# A Nanobody on the Helical Surface of RecX

The nanobody covered a mostly helical surface of the regulatory protein RecX from Thiocystis. Aspartates and glutamates lay there among alanines, a methionine and a cysteine, offering both polar partners and nonpolar patches, while a loop added a proline and a leucine. All structures and effects described here came from a prediction model and may not reflect real binding.

Target sequence: MARKLAARGFVEEDIHAVLDHLVAEGFVDEARLAEHYVAERMGKGFGPLRIRGELREKGLEDDLIERSLEPLRDEWPACLADTCDRRFGAEPPVDRAEYGRRARFLEQRGFPTDSIRRVLRWPD

Starting binder: DVQLQASGGGSVQAGGSLRLSCVASQNISTFLSVGWYRQVPGSQRERVALIRNRRILYAGSVEGRFTISRDNAKNSIYLQMNNLKPEDSAVYYCRALFGLLYWGQGTQVTVSS

This is the structural model for those sequences.
């Protein structure tokens, strides 16, 4: 009897040591969590302005948010184009009204206006 | 964690060619994007080429001379560099996006006049 209870006690103490290690490791990686969040939302077709707002709502500081977005700066033009093509197809807009609908959709997705104008290439 | 092993760098005369290879530790078909970047001392890494889904993007300075490709069966990403110029001299890094960003170690490319 006593030996079985002591063995359980040792297992619980081992579990506490493992939990302490996990807390220390997980506790340090708020930046890694933010980077993962950005990549996942980007993969779902959301732009940097929207993702920035979502991370602010989760309580992340602006400095950390910007550090999580910056390494992906080269991905956004392709992400924007893919998001647009998925919704509207690969054909260019046929008129200004259709351009406007696409631009509003991409703005709601959180893409900056300059990026939208550059990728959609509507001559103005 | 994803590990990326880049190779194929070296010295070459201007106008020459090199092919860089990057082998990933897991199935690259699941990566959101793969690409090649380069860096000269004192500058930031710059995108050379990127594959995201079906789209390929090149830096303007290399378009028409460089070709990025991938071979999912070999978990490999390639950069074919033709008509090399001295300004292409840099350390080249492969990069993958899979939940997080992962970088390979650099491989030096040196182009002599």
């Amino acid at each position: 009897m006593a030996r079985k209870l002591a063995a359980r006690g040792f297992v619980e103490e081992d579990i506490h040591a493992v939990l302490d290690h996990l807390v220390a490791e997980g506790f340090v990686d708020e930046a890694r969590l933010a980077e993962h969040y950005v990549a996942e939302r980007m993969g779902k077709g959301f732009g940097p302005l929207r993702i920035r707002g979502e991370l602010r709502e989760k309580g992340l500081e602006d400095d950390l948010i910007e550090r999580s977005l910056e390494p992906l700066r080269d991905e956004w033009p392709a992400c924007l184009a893919d998001t647009c093509d998925r919704r509207f197809g690969a054909e260019p807009p046929v008129d200004r009204a259709e351009y406007g609908r696409r631009a509003r959709f991409l703005e709601q997705r959180g893409f900056p206006t300059d990026s939208i104008r550059r990728v959609l290439r509507w001559p103005d | 964690d994803v590990q990326l092993q880049a190779s194929g760098g070296g010295s070459v005369q201007a106008g020459g060619s090199l092919r860089l290879s990057c082998v990933a530790s897991q199935n690259i078909s699941t990566f959101l994007s793969v690409g090649w970047y380069r860096q000269v001392p004192g500058s930031q890494r710059e995108r050379v080429a990127l594959i995201r889904n079906r789209r390929i993007l090149y830096a303007g300075s290399v378009e028409g001379r460089f070709t990025i490709s991938r071979d999912n069966a070999k978990n490999s990403i390639y950069l074919q560099m033709n008509n090399l110029k001295p300004e292409d001299s840099a350390v080249y890094y492969c990069r993958a996006l899979f939940g997080l960003l992962y970088w390979g170690q650099g491989t030096q490319v040196t182009v002599s006049s």

Each variant was made by editing the binder that was then the running best, and was compared with it.

## The CDR3 edge and the CDR2 contacts

The first variant carried F98V+G99H. Binder Phe98 had no lasting contact, and Gly99 only grazed target Glu35, His36 and Ala39. Our model estimated that the pair greatly boosted binding, and it became the running best. His99 rested against target His36, while Val98 brushed target Ala39. Either added packing or removal of the bulky phenyl ring might have helped.

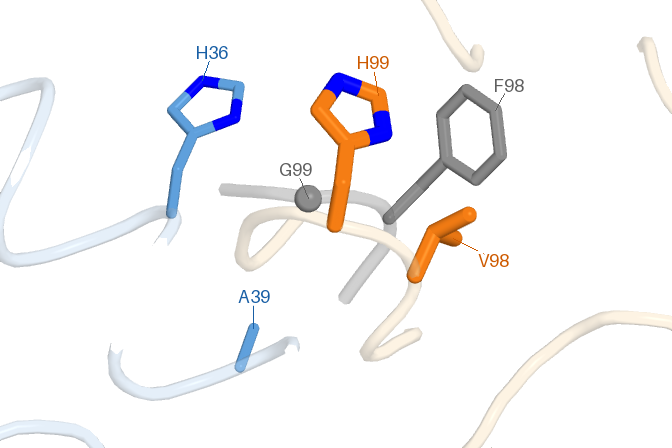
F98V+G99H beside target His36 and Ala39, with old side chains gray, new ones orange and target residues blue. Each close-up shows one of several predicted models, with close polar atoms joined by dashes; the text follows the consensus of the predictions, so the two can differ.

In R52Y+L101K, the outgoing Arg52 had touched target Ala78 and Cys79, formed a salt bridge with Asp82 and hydrogen-bonded to the Met42 backbone. Binder Leu101 had lain against target Pro71 and Leu72. Introducing these edits lowered predicted affinity, and they were dropped. Tyr52 kept the backbone bond and packed more widely, without the salt bridge. Lys101 lost target Leu72, so poorer nonpolar packing may have contributed.

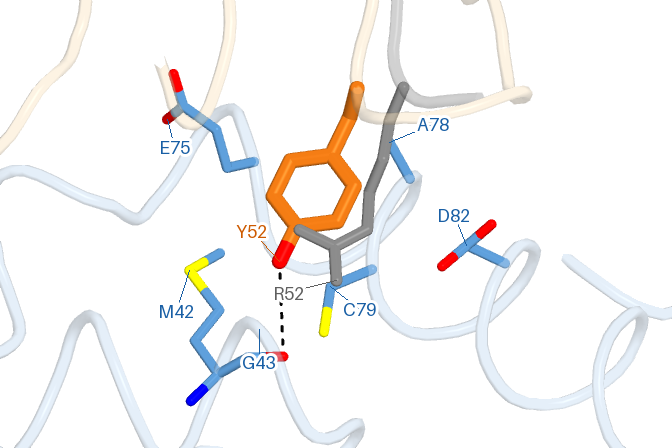
R52Y among target Met42, Glu75, Ala78, Cys79 and Asp82.

N53I replaced an asparagine that lay against target Asp82 and hydrogen-bonded to it. The modelled interface was much less stable, and Asn53 stayed. No reliable binding arrangement emerged. An isoleucine side chain cannot donate a hydrogen bond, which probably made it a poor neighbor for the carboxylate.

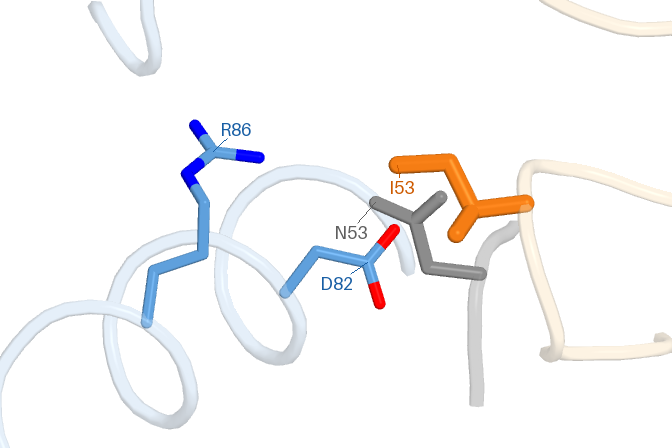
N53I near target Asp82 and Arg86.

R52K+R54Q changed the arginine linking target Met42 and Asp82, along with binder Arg54, which had no steady partner. Our model estimated sharply diminished binding, and the pair was discarded. Lys52 formed a salt bridge with target Glu75 but lost both earlier links, and Gln54 remained unengaged. Lysine's single amino group perhaps could not span the site as the broad guanidinium had.

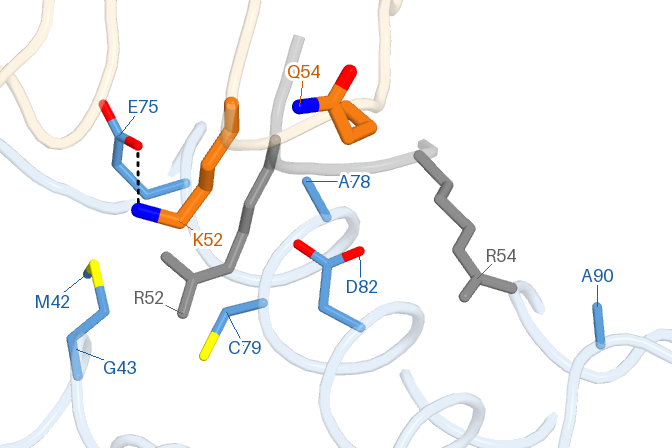
R52K+R54Q with target Met42, Glu75, Ala78, Cys79 and Asp82.

## CDR1 and its CDR2 neighbors

L32M+S33G altered CDR1, where Leu32 touched target Ala39 and Gly43 and binder Ser33 hydrogen-bonded to target Glu75. Introducing the pair greatly lowered expected affinity, so neither edit was kept. The model could not place the binder with confidence. Glycine removed the bonding hydroxyl and may also have loosened the loop.

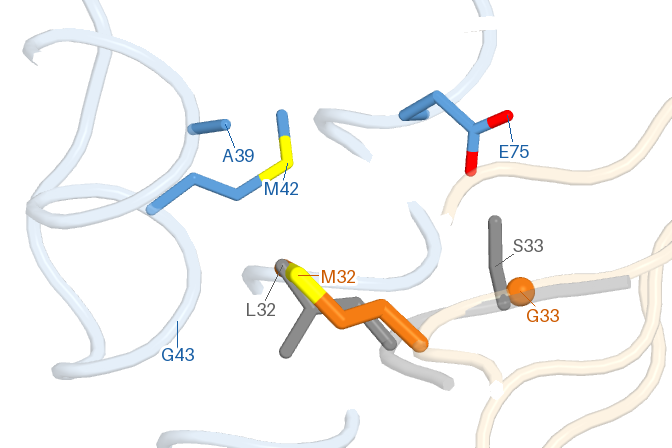
L32M+S33G beside target Ala39, Met42, Gly43 and Glu75.

L32K+R54L replaced the same leucine and the unengaged Arg54. The predicted interface was far less stable, and the running best stood. Lys32 kept target Ala39 but lost Gly43, binder Leu54 found no partner, and binder Arg52 switched its salt bridge from target Asp82 to Glu75. A charge on a small nonpolar patch may have shifted the fit, although the second edit could also have mattered.

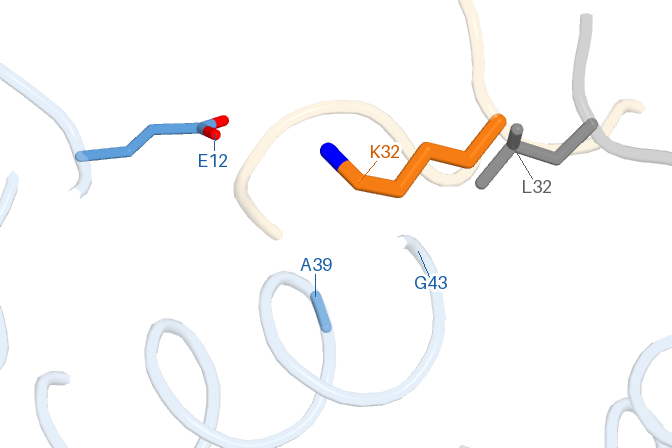
L32K with target Glu12, Ala39 and Gly43.

R52F alone exchanged the arginine that bonded to target Met42 and Asp82 and lay over Ala78 and Cys79. Our model estimated that it boosted binding, and it joined the running best. Phe52 packed against target Met42, Glu75, Ala78, Cys79 and Asp82. Binder Leu50 gained contact with target Asp74 and binder Arg55 with target Asp82, while binder Arg47 lost a bond to the target backbone. Broad packing by the ring apparently outweighed the lost polar bonds.

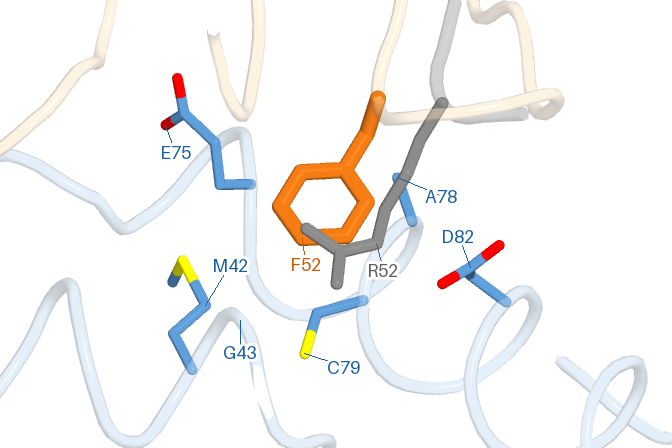
R52F among target Met42, Glu75, Ala78, Cys79 and Asp82.

## Opposite target His36 and Asp85

H99R replaced the histidine resting on target His36. Introducing it left predicted affinity about the same, and His99 was retained. Arg99 touched the same target residue and formed no salt bridge, suggesting that its charge added little.

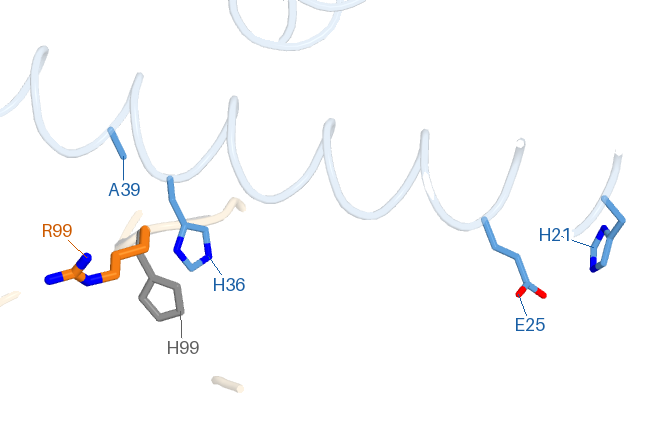
H99R with target His21, Glu25, His36 and Ala39.

H99G removed the side chain facing target His36, restoring the starting glycine. The modelled interface was plausibly as stable as before, and the running best was unchanged. Gly99 merely skimmed target Glu35, His36 and Ala39. Since the histidine seemed dispensable, F98V probably accounted for the first variant's gain, although its contacts did not explain why.

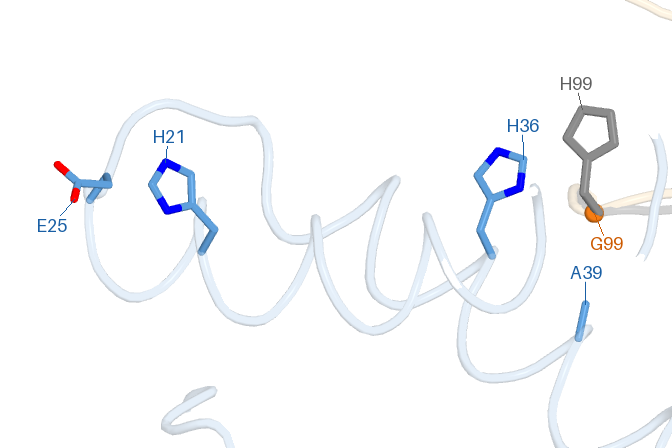
H99G with target His21, Glu25, His36 and Ala39.

R55G removed an arginine that lay along target Ala81 and Asp82 and formed a salt bridge with Asp85. Our model estimated greatly diminished binding, and the edit was rejected. Gly55 made no lasting contact. The lost packing and polar link, perhaps with added backbone freedom, likely explained the drop.

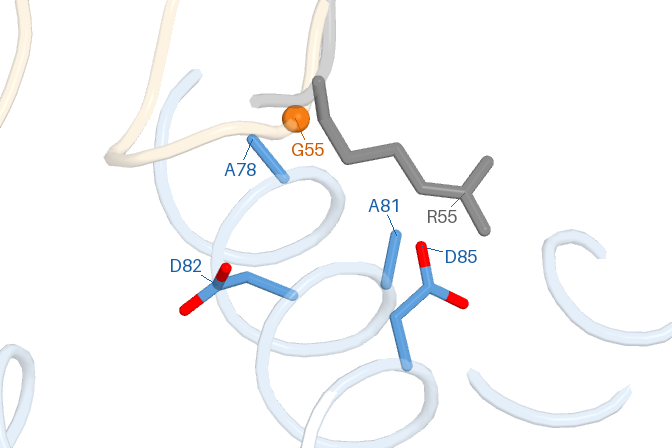
R55G beside target Ala78, Ala81, Asp82 and Asp85.

## Around target Glu75 and the rim

F52T+Y102D changed the ring lying across target Met42, Ala78 and their neighbors, together with binder Tyr102, which had no steady contact. Introducing both sharply lowered predicted affinity, and they were set aside. The binder had no dependable placement. Threonine was probably too short to cover the surface under the ring, though this pair alone could not establish that.

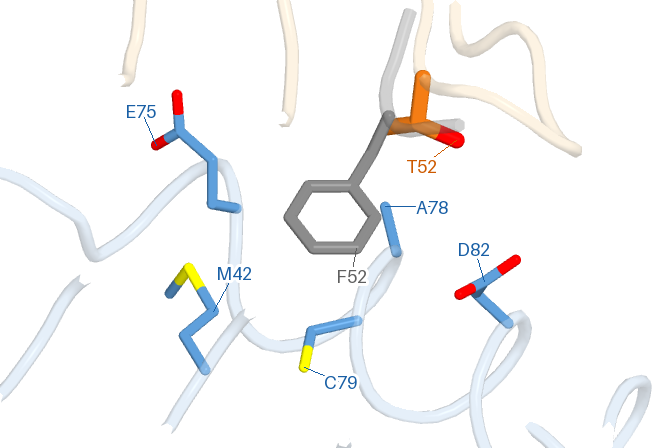
F52T, laid onto the earlier design's pose, among target Met42, Glu75, Ala78, Cys79 and Asp82.

H99Y put a larger ring where histidine met target His36. The predicted interface was about as stable as before, so His99 remained. Tyr99 reached both target His36 and Ala39, but binder Leu32 lost target Gly43. These changes may have cancelled, or the position may simply have mattered little.

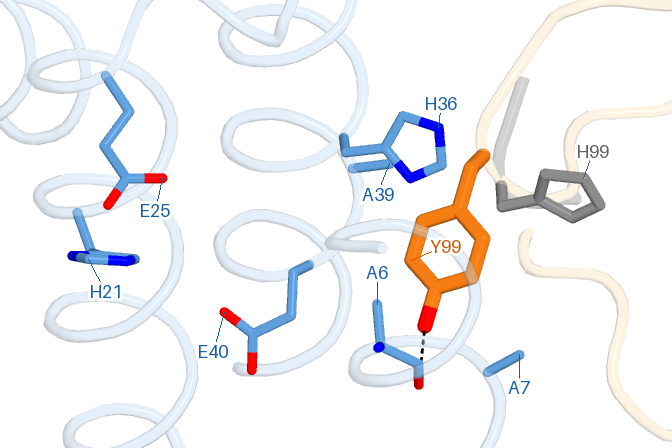
H99Y with target residues including His36, Ala39 and Glu40.

L32F+S33D replaced the leucine touching target Gly43 and the serine bonded to target Glu75. Our model estimated far weaker binding, and the pair was dropped. No trustworthy complex was obtained. Aspartate would be expected to repel the glutamate, and phenylalanine may have crowded the target helix.

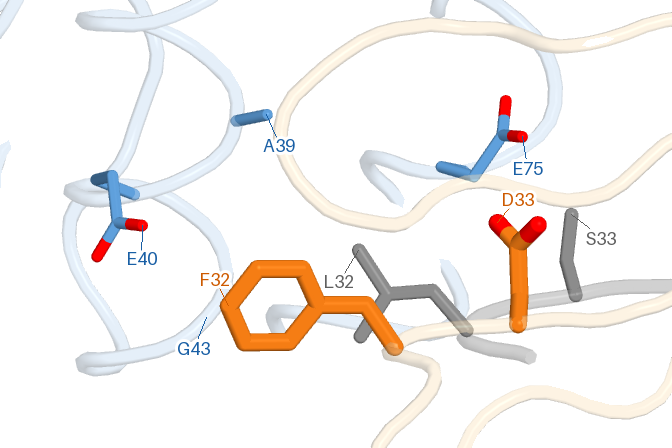
L32F+S33D beside target Ala39, Glu40, Gly43 and Glu75.

L32P+F52D altered the leucine on target Gly43 and the ring packed between target Met42, Glu75 and Asp82. Introducing them greatly lowered computed affinity, and neither was carried forward. The binder's position became uncertain. Aspartate brought negative charge to an acidic site, while proline may have distorted CDR1.

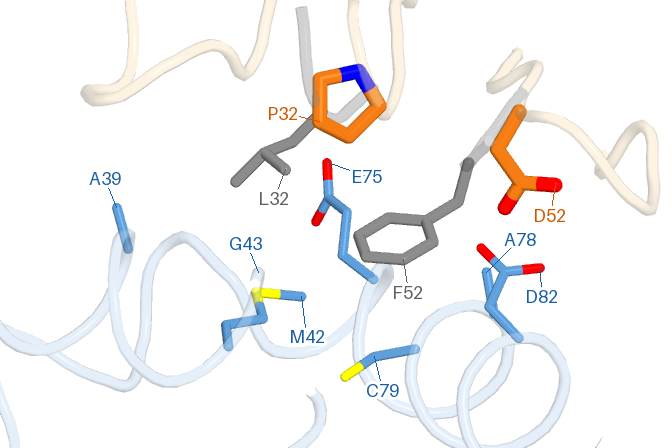
L32P+F52D with target Met42, Gly43, Glu75, Ala78 and Asp82.

Y102D alone changed a tyrosine with no lasting target partner. The modelled interface was plausibly as stable as before, and the edit was not adopted. Asp102 was equally unengaged. This pointed to F52T as the main cause of the loss with F52T+Y102D.

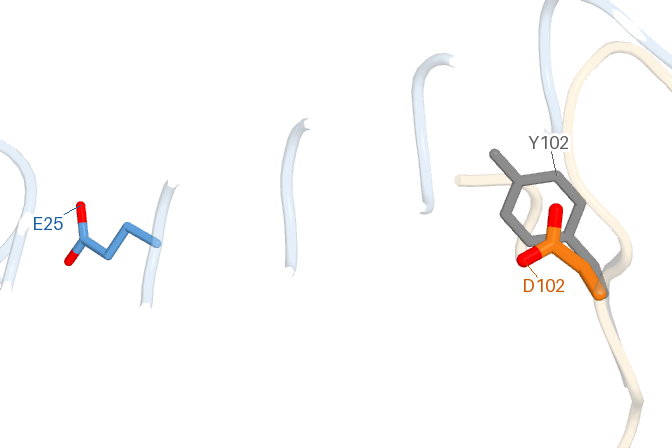
Y102D with target Glu25.

F52A+R95I removed the ring over target Ala78 and Cys79, and an arginine that formed a salt bridge with target Glu75 and bonded to the Pro71 backbone. Our model estimated severely diminished binding, and the running best was retained. No convincing docking resulted. Both edits removed interacting groups, so either could have been responsible.

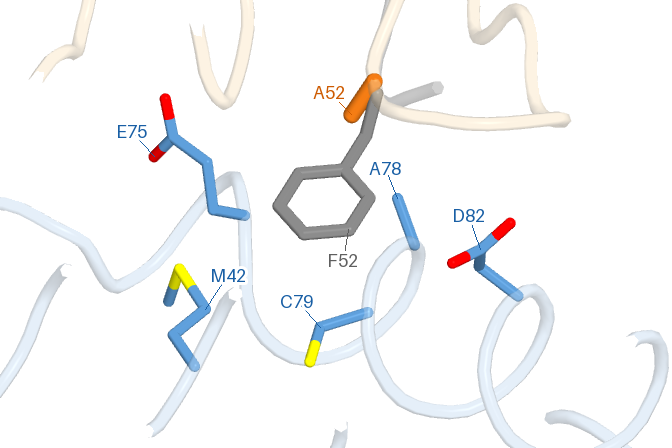
F52A, laid onto the earlier design's pose, among target Met42, Glu75, Ala78, Cys79 and Asp82.

## Along the helix bearing target Asp82

In R55Q+L57D, the old Arg55 had touched target Ala81 and Asp82 and paired with Asp85, while binder Leu57 had rested on target Ala78. Introducing the pair raised predicted affinity, and both edits entered the running best. Gln55 packed against target Ala78, Ala81 and Asp82 and hydrogen-bonded to Asp85, whereas binder Asp57 scarcely reached target Ala78. A neutral amide apparently sufficed in place of the charged group, but neither edit could be credited separately.

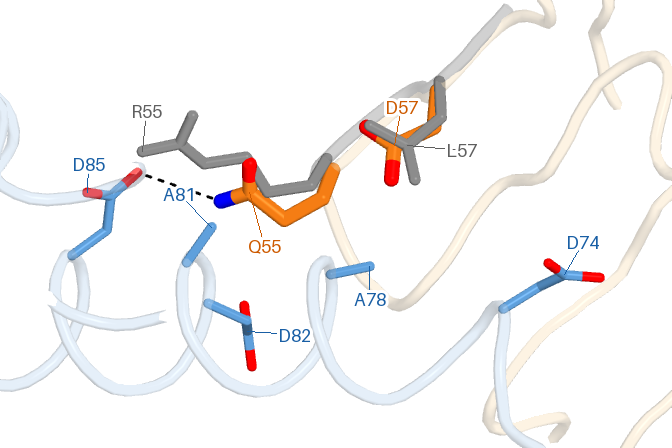
R55Q+L57D beside target Asp74, Ala78, Ala81, Asp82 and Asp85.

S33M+N53S replaced residues hydrogen-bonded to target Glu75 and Asp82, respectively. The predicted interface was much less stable, and the variant was discarded. The model settled on no reliable arrangement. Methionine lacked the hydroxyl for the first bond, and serine may have been too short for the second.

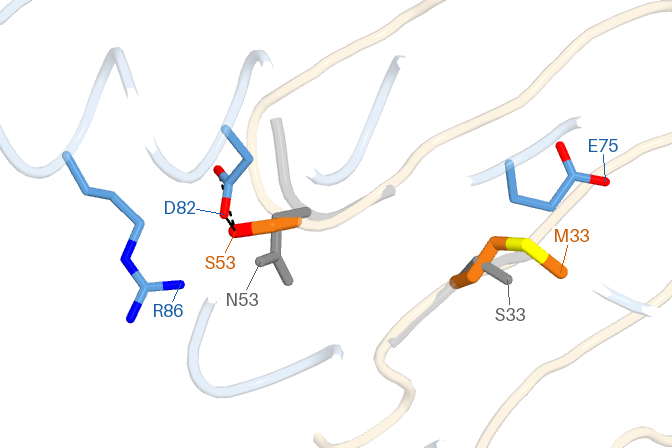
S33M+N53S with target Glu75, Asp82 and Arg86.

## The whole interface

The overall best design carried R52F+R55Q+L57D+F98V+G99H. Its interface was modelled with confidence, and it was predicted to bind far better than the start.

Final binder: DVQLQASGGGSVQAGGSLRLSCVASQNISTFLSVGWYRQVPGSQRERVALIFNRQIDYAGSVEGRFTISRDNAKNSIYLQMNNLKPEDSAVYYCRALVHLLYWGQGTQVTVSS

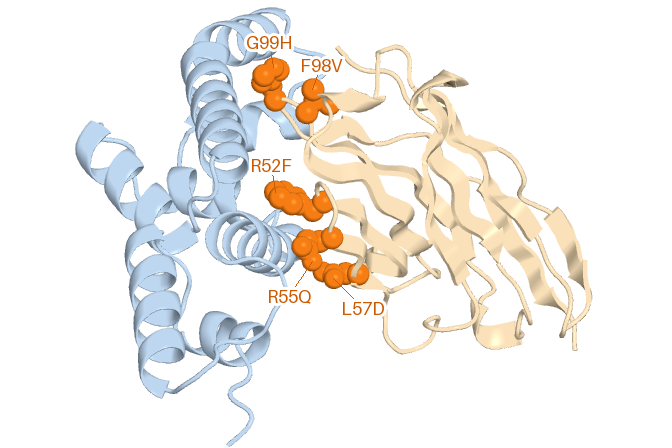
The final complex, with the target pale blue, the binder pale orange and side chains that differ from the start as orange spheres.

The predictions favored a phenyl ring at binder position 52, over target Met42, Ala78 and Cys79, surrounded by hydrogen-bond donors for the target's carboxylates. Binder Ser33 and Arg95 served target Glu75, binder Asn53 served target Asp82, and the unedited binder Tyr37 served target Asp74. Binder position 55 suited a polar side chain long enough to pack along the helix and reach target Asp85. Binder leucines 32, 97, 100 and 101 supplied further packing, and valine seemed preferable to phenylalanine at 98, while positions 99 and 102 tolerated the changes tried.

In the binder, the predictions most clearly disfavored isoleucine at 53, glycine at 55 and a small residue at 52. Paired edits also cautioned, less certainly, against replacing Leu32, Ser33, Arg54, Arg95 or Leu101, and against placing an acidic side chain at 33 or 52, directly opposite the target's own negative charges.